The target is a SPOR domain-containing protein from Cellvibrionaceae.

Target sequence: MQATIVYGFDSAQVASRFLNRVRASDFRGVKASFRQGGTQVRIVYPLAELDGYDSTCADLDELASALDGIEISHQ

Starting antibody Fv, numbered sequentially along each chain: VH: EVQLVESGGGLVQPGGSLRLSCAASGYSITTGSTNWVRQAPGKGLEWVGRINLLAETEQYSGKFKGRFTISADTSKNTAYLQMNSLRAEDTAVYYCARREYINRYNTFVWGQGTLVTVSS VL: DIQMTQSPSSLSASVGDRVTITCRSSQSLSAGDGINYLEWYQQKPGKAPKLLIYKASNLGSGVPSRFSGSGSGTDFTLTISSLQPEDFATYYCFQGLSTPYTFGQGTKVEIK

This is the structural model for those sequences.
């Protein structure tokens, strides 16, 4: 029912910028928290029930990539 | 169409300074990182550094010991490489390159390069 | 820092030959979802590098299907299935996982 992605960034400041932009964006039901001394951001978001394109993941990946972020894990 | 055009290369004496420009078109330099990569004659590719205006970060290869500085002017959509205390071994073609987001991944799109020659 | 080592440094081959170039990284380039932050670039004399392969195995736009990439983690391979005269070039692997970004030393391919 939920997906979890962790993104890593160059610094806690960049991670904070990512999180702020996620919060300012129109993501539905997204919860975000810092990890690993503030350089990682954990995103928990609802999945549609099985199947279909995960547009939330795609949009998060594009934003993270624009900030030179790297996907650490995805469940 | 995404394009990058380097300029400002030329002949300079050892110990001198030179500023290279990377004029971008077809995208905003605020949407991702701009990188500088150099190649000495007959040698391989060497990453110099990057600037990311969205992240407000700069990263450099330690090889240059703070002699090189990357900056940008968003009003001109142009990135710069300021090179100081130049040495003969800095002679190279300097490329600017953008990491372009395609298919959930970033890859380089390159300019044509500008030659810097450091010689007396 | 992640070091990238290519092999061989140069090779000569005939048109139609299968050519294999290897790249080894000093650290794993694998990250979440099995993504490998490994790219291959082709560079002809006097030209900027051109993307061939990204994510270790994905073909770049407009790149001929005779080029393919494989491998994961620390060991990667670029293959040219049937070498053509226009494939005379130097090939570089590249890691985009962490700064400082690094290239392999290059492999020069000469056609007999």
């Amino acid at each position: 029912m939920q997906a979890t992605i962790v993104y890593g960034f160059d610094s806690a400041q960049v991670a904070s910028r990512f999180l702020n932009r996620v919060r300012a964006s129109d993501f539905r039901g997204v919860k975000a928290s810092f990890r690993q001394g503030g350089t990682q951001v954990r995103i928990v978001y609802p999945l549609a029930e099985l199947d279909g394109y995960d547009s939330t993941c795609a949009d998060l990946d594009e934003l993270a990539s624009a900030l030179d972020g790297i996907e650490i894990s995805h469940q | 169409e995404v394009q990058l055009v380097e300029s400002g290369g030329g002949l300079v004496q050892p110990g001198g300074s030179l500023r290279l420009s990377c004029a971008a078109s077809g995208y905003s330099i605020t949407t991702g990182s701009t990188n500088w990569v150099r190649q000495a004659p007959g040698k391989g590719l060497e990453w110099v550094g990057r600037i990311n205006l969205l992240a407000e970060t700069e990263q450099y290869s330690g090889k240059f010991k703070g002699r090189f500085t990357i900056s940008a002017d968003t009003s001109k959509n142009t990135a710069y490489l300021q090179m100081n205390s130049l040495r003969a071994e800095d002679t190279a073609v300097y490329y600017c390159a953008r990491r372009e987001y395609i298919n959930r991944y970033n890859t380089f799109v390159w300019g044509q390069g500008t030659l810097v020659t450091v010689s007396s | 820092d992640i070091q990238m080592t290519q092999s061989p440094s140069s090779l000569s081959a005939s048109v139609g030959d299968r050519v294999t170039i290897t790249c080894r990284s000093s650290q794993s380039l694998s990250a979440g979802d099995g993504i490998n932050y490994l790219e291959w670039y082709q560079q002809k004399p006097g030209k900027a590098p051109k993307l061939l392969i990204y994510k270790a195995s994905n073909l770049g736009s407009g790149v001929p299907s005779r080029f393919s990439g494989s491998g994961s983690g620390t060991d990667f391979t670029l293959t040219i299935s049937s070498l053509q005269p226009e494939d005379f070039a130097t090939y570089y692997c590249f890691q985009g996982l962490s700064t400082p970004y690094t290239f392999g030393q290059g492999t020069k391919v000469e056609i007999k």

All structures and binding effects described here are predicted by computation rather than measured.

The first step combines VH Arg50Leu with VL Tyr37Phe. Arg50, in CDR-H2, forms salt bridges with the target's loop residues Asp10 and Asp68, while Tyr37, in CDR-L1, rests against target Ile70. Predicted affinity falls sharply, and the starting design remains the parent sequence. The variant has no reliable binding pose. Removing a positive charge between acidic residues is a plausible cause, though the lost tyrosine hydroxyl may also matter.

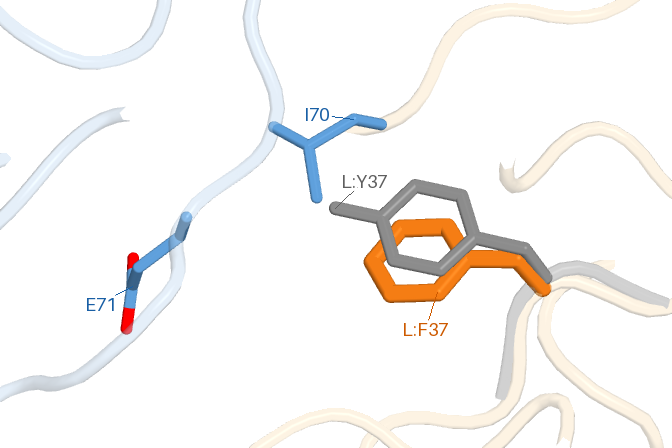
VL Tyr37Phe overlaid on the parent pose near target Ile70 and Glu71, with the old side chain gray, the new one orange and target residues blue. Each close-up shows one of several predicted models, with close polar atoms joined by dashes; some don't hold up in repeat predictions, and the text doesn't count them.

Next come VH Ser33Lys and VH Glu56Tyr. Ser33, in CDR-H1, hydrogen-bonds to target Asp68, and Glu56, in CDR-H2, pairs with target Arg17. The combination is computed to be unfavorable and is dropped. Lys33 forms a salt bridge with Asp68 and bonds to the target's Ser65 backbone, while Tyr56 lies against Arg17 without a charge pair. VH Leu54 loses target Leu67 and VH Tyr101 loses target Asp61, so the larger side chains may displace their neighbors.

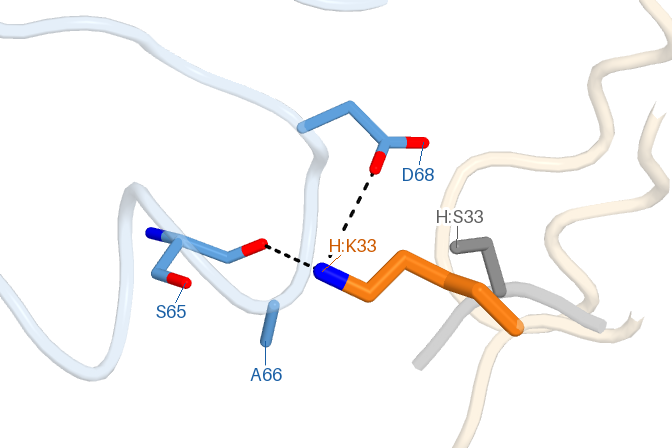
VH Ser33Lys with target Ser65, Ala66 and Asp68.

VH Thr31Met is then paired with VH Ala55Trp. Thr31 only grazes target Ala66, whereas Ala55 nestles against target Val14 and Leu67 and bonds through its backbone to target Arg17. The pair is predicted to destabilize the complex severely and is discarded. No dependable pose emerges. Tryptophan may be too large for the space alanine fills, but its effect is not separated from methionine's.

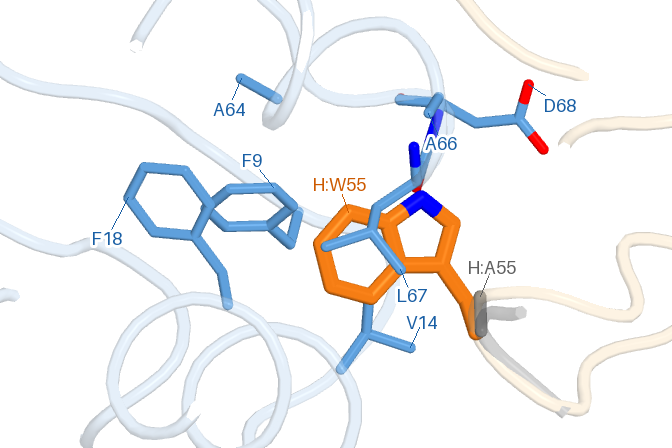
VH Ala55Trp overlaid on the parent pose among target Phe9, Val14, Phe18, Ala64, Ala66, Leu67 and Asp68.

The following step introduces VH Asn52Gly and VL Ala31Gly. Asn52, in CDR-H2, hydrogen-bonds to target Asp68 and the Ala66 backbone; Ala31, in CDR-L1, brushes target Ile70 and Glu71. Predicted affinity decreases greatly, so the parent sequence stands. The variant cannot be placed on the target with confidence. Glycine cannot supply the amide's hydrogen bonds, and either change could loosen its loop.

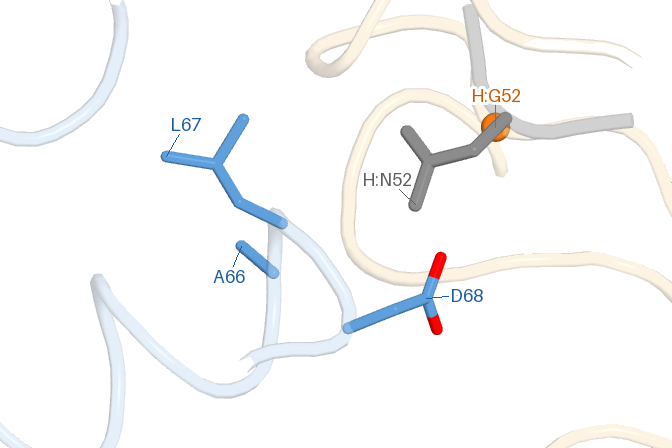
VH Asn52Gly with target Ala66, Leu67 and Asp68.

VL Ala31Val alters that lightly contacting alanine beside target Ile70 and Glu71 on its own. Predicted affinity rises, and this variant becomes the parent sequence. Val31 packs against target Ile72, suggesting that the branched side chain reaches a hydrophobic part of the strand that alanine is too short to cover.

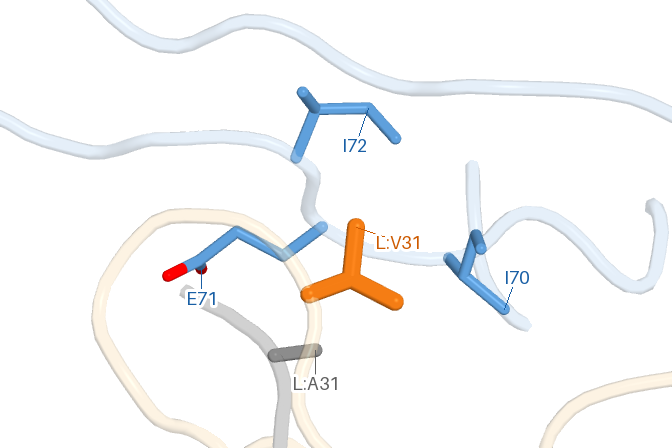
VL Ala31Val with target Ile70, Glu71 and Ile72.

VL Tyr37Arg replaces a ring that lies on target Ile70 and, in the current parent sequence, hydrogen-bonds to the Glu71 backbone. The change is predicted to be harmful and is not kept. Arginine preserves the backbone bond but loses the Ile70 packing, and several other contacts disappear, including that of VL Ile35 with Glu71. The position probably needs a nonpolar face as well as a hydrogen-bond donor.

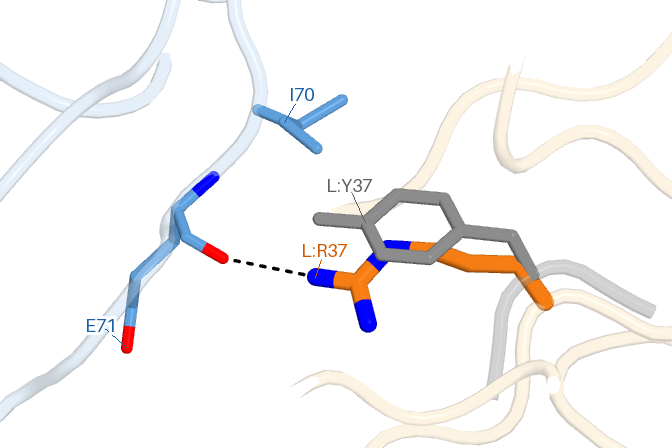
VL Tyr37Arg with target Ile70 and Glu71.

VH Asn52His exchanges the amide that bonds to target Asp68 and the Ala66 backbone for an imidazole. This is computed to be highly unfavorable, leaving the parent sequence as it is. No credible pose is found. Histidine can also form hydrogen bonds, so the site likely depends on asparagine's particular size and geometry, which would fit the glycine result too.

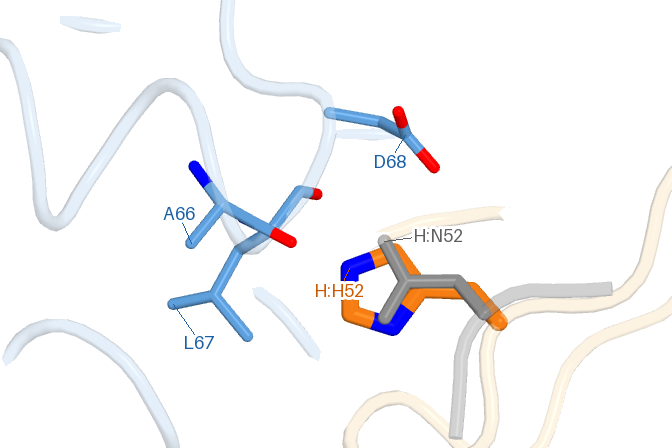
VH Asn52His overlaid on the parent pose beside target Ala66, Leu67 and Asp68.

In CDR-H3, VH Arg104Lys changes a residue that forms salt bridges with target Asp61 and Glu71 and a hydrogen bond with target His74. Predicted affinity holds about steady, and arginine stays. Lysine retains only the Asp61 salt bridge. A positive charge near that aspartate may be enough, with arginine's wider network adding little.

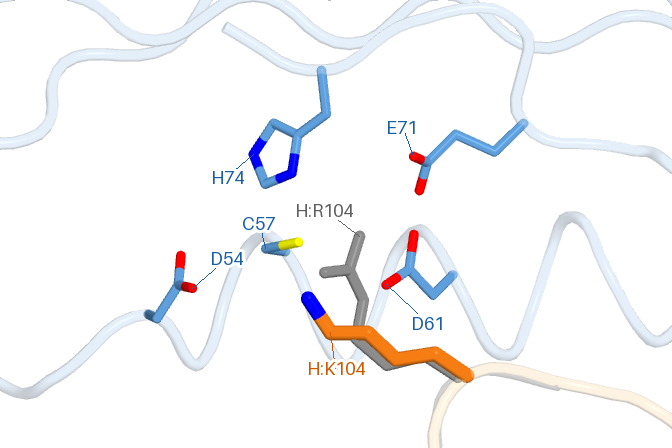
VH Arg104Lys with target Asp54, Cys57, Asp61, Glu71 and His74.

VH Arg50Met and VH Thr57Met are applied together in CDR-H2. Arg50 pairs with target Asp10 and Asp68, while Thr57 has only glancing contact with target Asp10 and Val14. Predicted affinity falls steeply, and neither change is retained. The binding pose is unresolved, as in the variant carrying Leu50. Both results point to a need for the positive charge, although neither isolates Arg50.

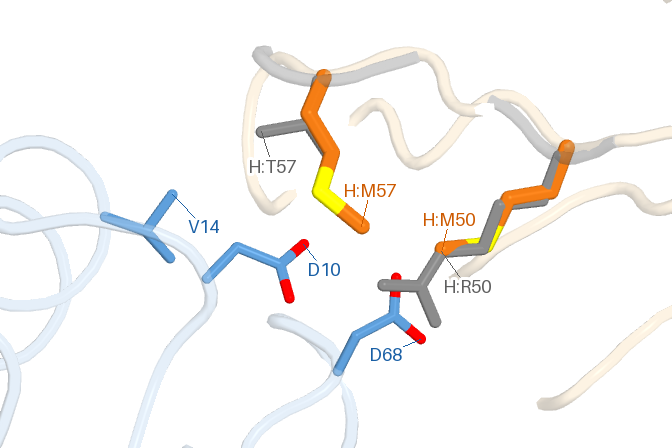
VH Thr57Met and VH Arg50Met overlaid on the parent pose near target Asp10, Val14 and Asp68.

VH Glu56Leu removes the carboxylate from a side chain that both lies along target Arg17 and forms a salt bridge with it. The change is predicted to be harmless but brings no gain, so glutamate remains. Leucine still packs against Arg17, and VH Tyr101 gains a bond to the target's Ala58 backbone. The salt bridge appears dispensable, which hints that lost charge alone does not explain the earlier Ser33Lys and Glu56Tyr result.

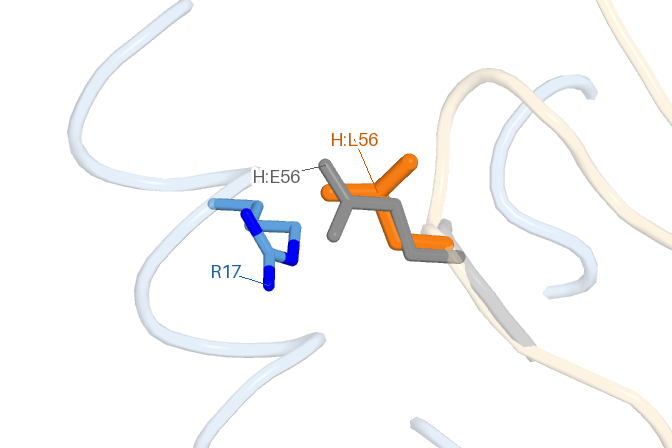
VH Glu56Leu with target Arg17.

Another step joins VH Tyr101Gln and VH Asn106Ile in CDR-H3. Tyr101 covers Asp61, Glu62 and Ser65 on a target helix, and Asn106 bonds to the Ser65 backbone. The pair is computed to be roughly neutral and is not adopted. Gln101 bonds to the Asp61 backbone, Ile106 packs against Ser65, and VH Arg104 adds packing with target Cys57 and His74. These gains may offset the lost contacts, which include VH Ala55 with target Leu67.

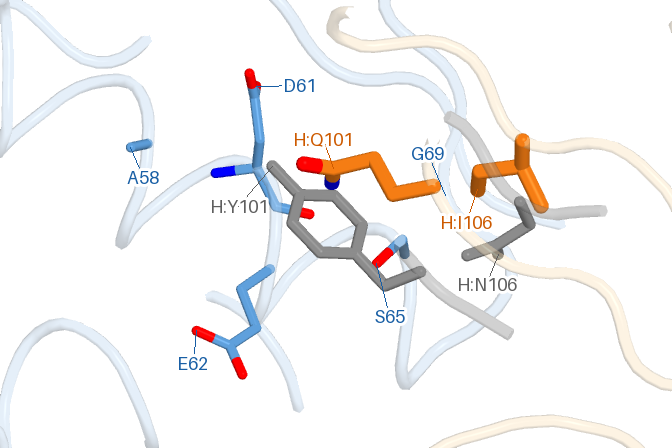
VH Tyr101Gln and VH Asn106Ile with target Ala58, Asp61, Glu62, Ser65 and Gly69.

VL Ile35Val shortens a CDR-L1 side chain that leans on target Glu71. Predicted affinity is essentially unchanged, and the parent sequence keeps isoleucine. Valine scarcely reaches Glu71, so this nonpolar contact with a charged residue probably contributes little.

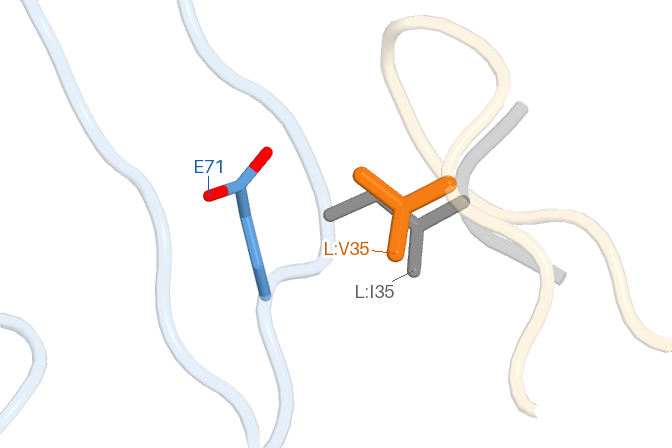
VL Ile35Val with target Glu71.

VH Thr31Phe comes with VL Thr99Val. Thr31, in CDR-H1, sits at the edge of contact with target Ala66, and Thr99, in CDR-L3, has no consistent target partner. Together they are predicted to stabilize the complex, and both enter the parent sequence. Phe31 packs against Ala66, and neighboring VH Gly32 gains a backbone-to-backbone hydrogen bond with it. VH Tyr101 trades its packing on target Glu62 and Ser65 for a bond to Asp61, and VH Asn106 loses its Ser65 backbone bond. Val99 remains away from the target, making phenylalanine the likelier contributor, though neither change is tested alone.

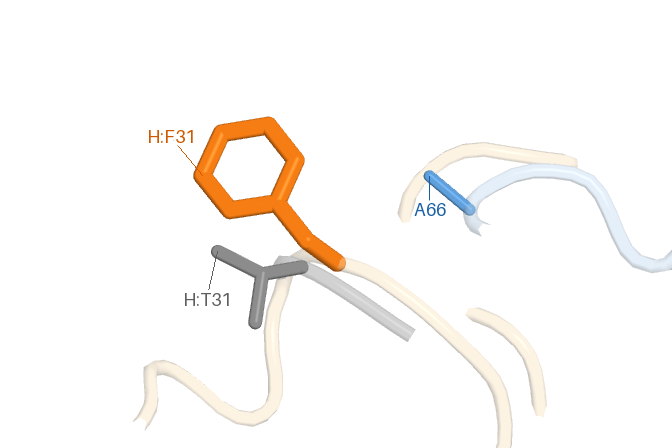
VH Thr31Phe with target Ala66.

VH Glu56Asp shortens the acidic side chain that packs and pairs with target Arg17. Predicted affinity hardly moves, so Glu56 is retained. Aspartate keeps the salt bridge and gives up the packing. Taken with the leucine result, this suggests that either kind of contact serves here.

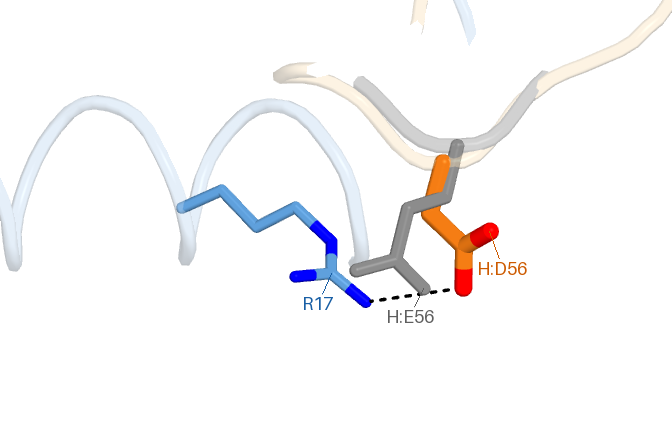
VH Glu56Asp with target Arg17.

VH Asn106Tyr replaces an amide that now hydrogen-bonds to target Ser65. Predicted affinity decreases substantially, and the change is set aside. Tyrosine packs against Ser65 and bonds to the target's Gly69 backbone, so the contacts alone do not explain the drop. Since isoleucine is tolerated alongside Gln101, the ring's bulk is a more plausible cause than the lost hydrogen bond.

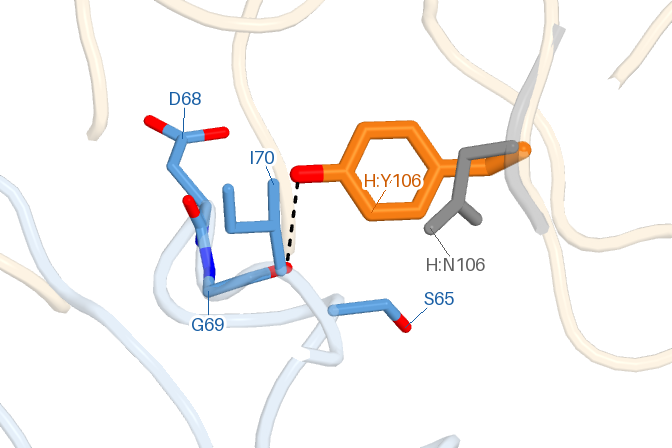
VH Asn106Tyr with target Ser65, Asp68, Gly69 and Ile70.

VH Tyr101Leu changes a ring that now packs against and hydrogen-bonds to target Asp61. The change is predicted to be helpful and is carried forward. Leucine contacts both Asp61 and Glu62, although VL Asp33 loses its contacts with target Ile72 and Ser73. A compact nonpolar side chain may fit this helix surface better than tyrosine does.

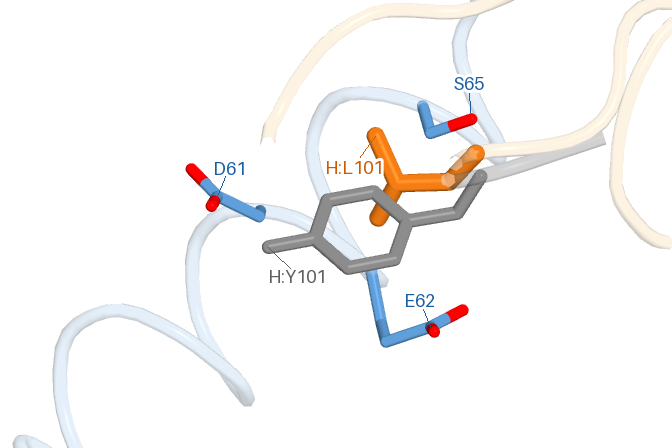
VH Tyr101Leu with target Asp61, Glu62 and Ser65.

The best design overall carries VH Thr31Phe, VH Tyr101Leu, VL Ala31Val and VL Thr99Val. Its predicted affinity is far higher than that of the starting design, and its interface is modelled with confidence.

Final sequence: VH: EVQLVESGGGLVQPGGSLRLSCAASGYSITFGSTNWVRQAPGKGLEWVGRINLLAETEQYSGKFKGRFTISADTSKNTAYLQMNSLRAEDTAVYYCARRELINRYNTFVWGQGTLVTVSS VL: DIQMTQSPSSLSASVGDRVTITCRSSQSLSVGDGINYLEWYQQKPGKAPKLLIYKASNLGSGVPSRFSGSGSGTDFTLTISSLQPEDFATYYCFQGLSVPYTFGQGTKVEIK

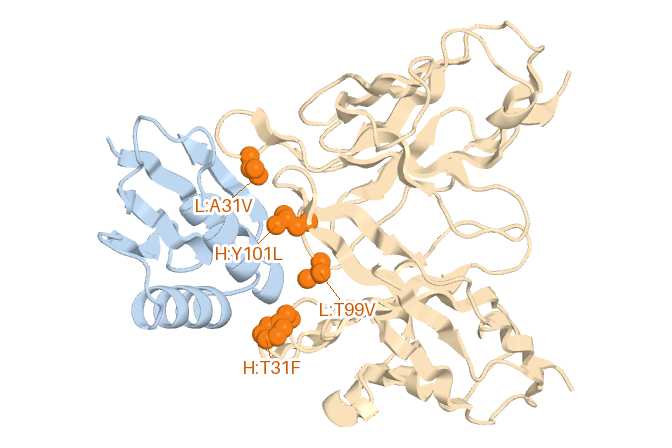
The final complex, with the target pale blue, the binder pale orange and side chains that differ from the start shown as orange spheres.

Against this target, the predictions favor a precise polar core around Asp68 and Asp10: a small hydroxyl at VH Ser33, a positive charge at VH Arg50 and an amide at VH Asn52. Only Asn52 is tested in isolation. Around that core, they favor nonpolar packing, with VL Val31 on target Ile72, VH Leu101 on target Asp61 and Glu62, and probably VH Phe31 on target Ala66. VL Tyr37 suits the target strand by offering a ring to Ile70 and a hydroxyl to the Glu71 backbone.

There is more freedom at VH 56, which accepts an acid or leucine, at VH 104, which accepts arginine or lysine, and at VL 35, which accepts isoleucine or valine. The predictions argue against replacing VH Asn52, putting arginine at VL 37 or putting tyrosine at VH 106. On the less certain evidence of paired changes, they also discourage neutralizing VH Arg50 and enlarging VH Ser33 or Ala55.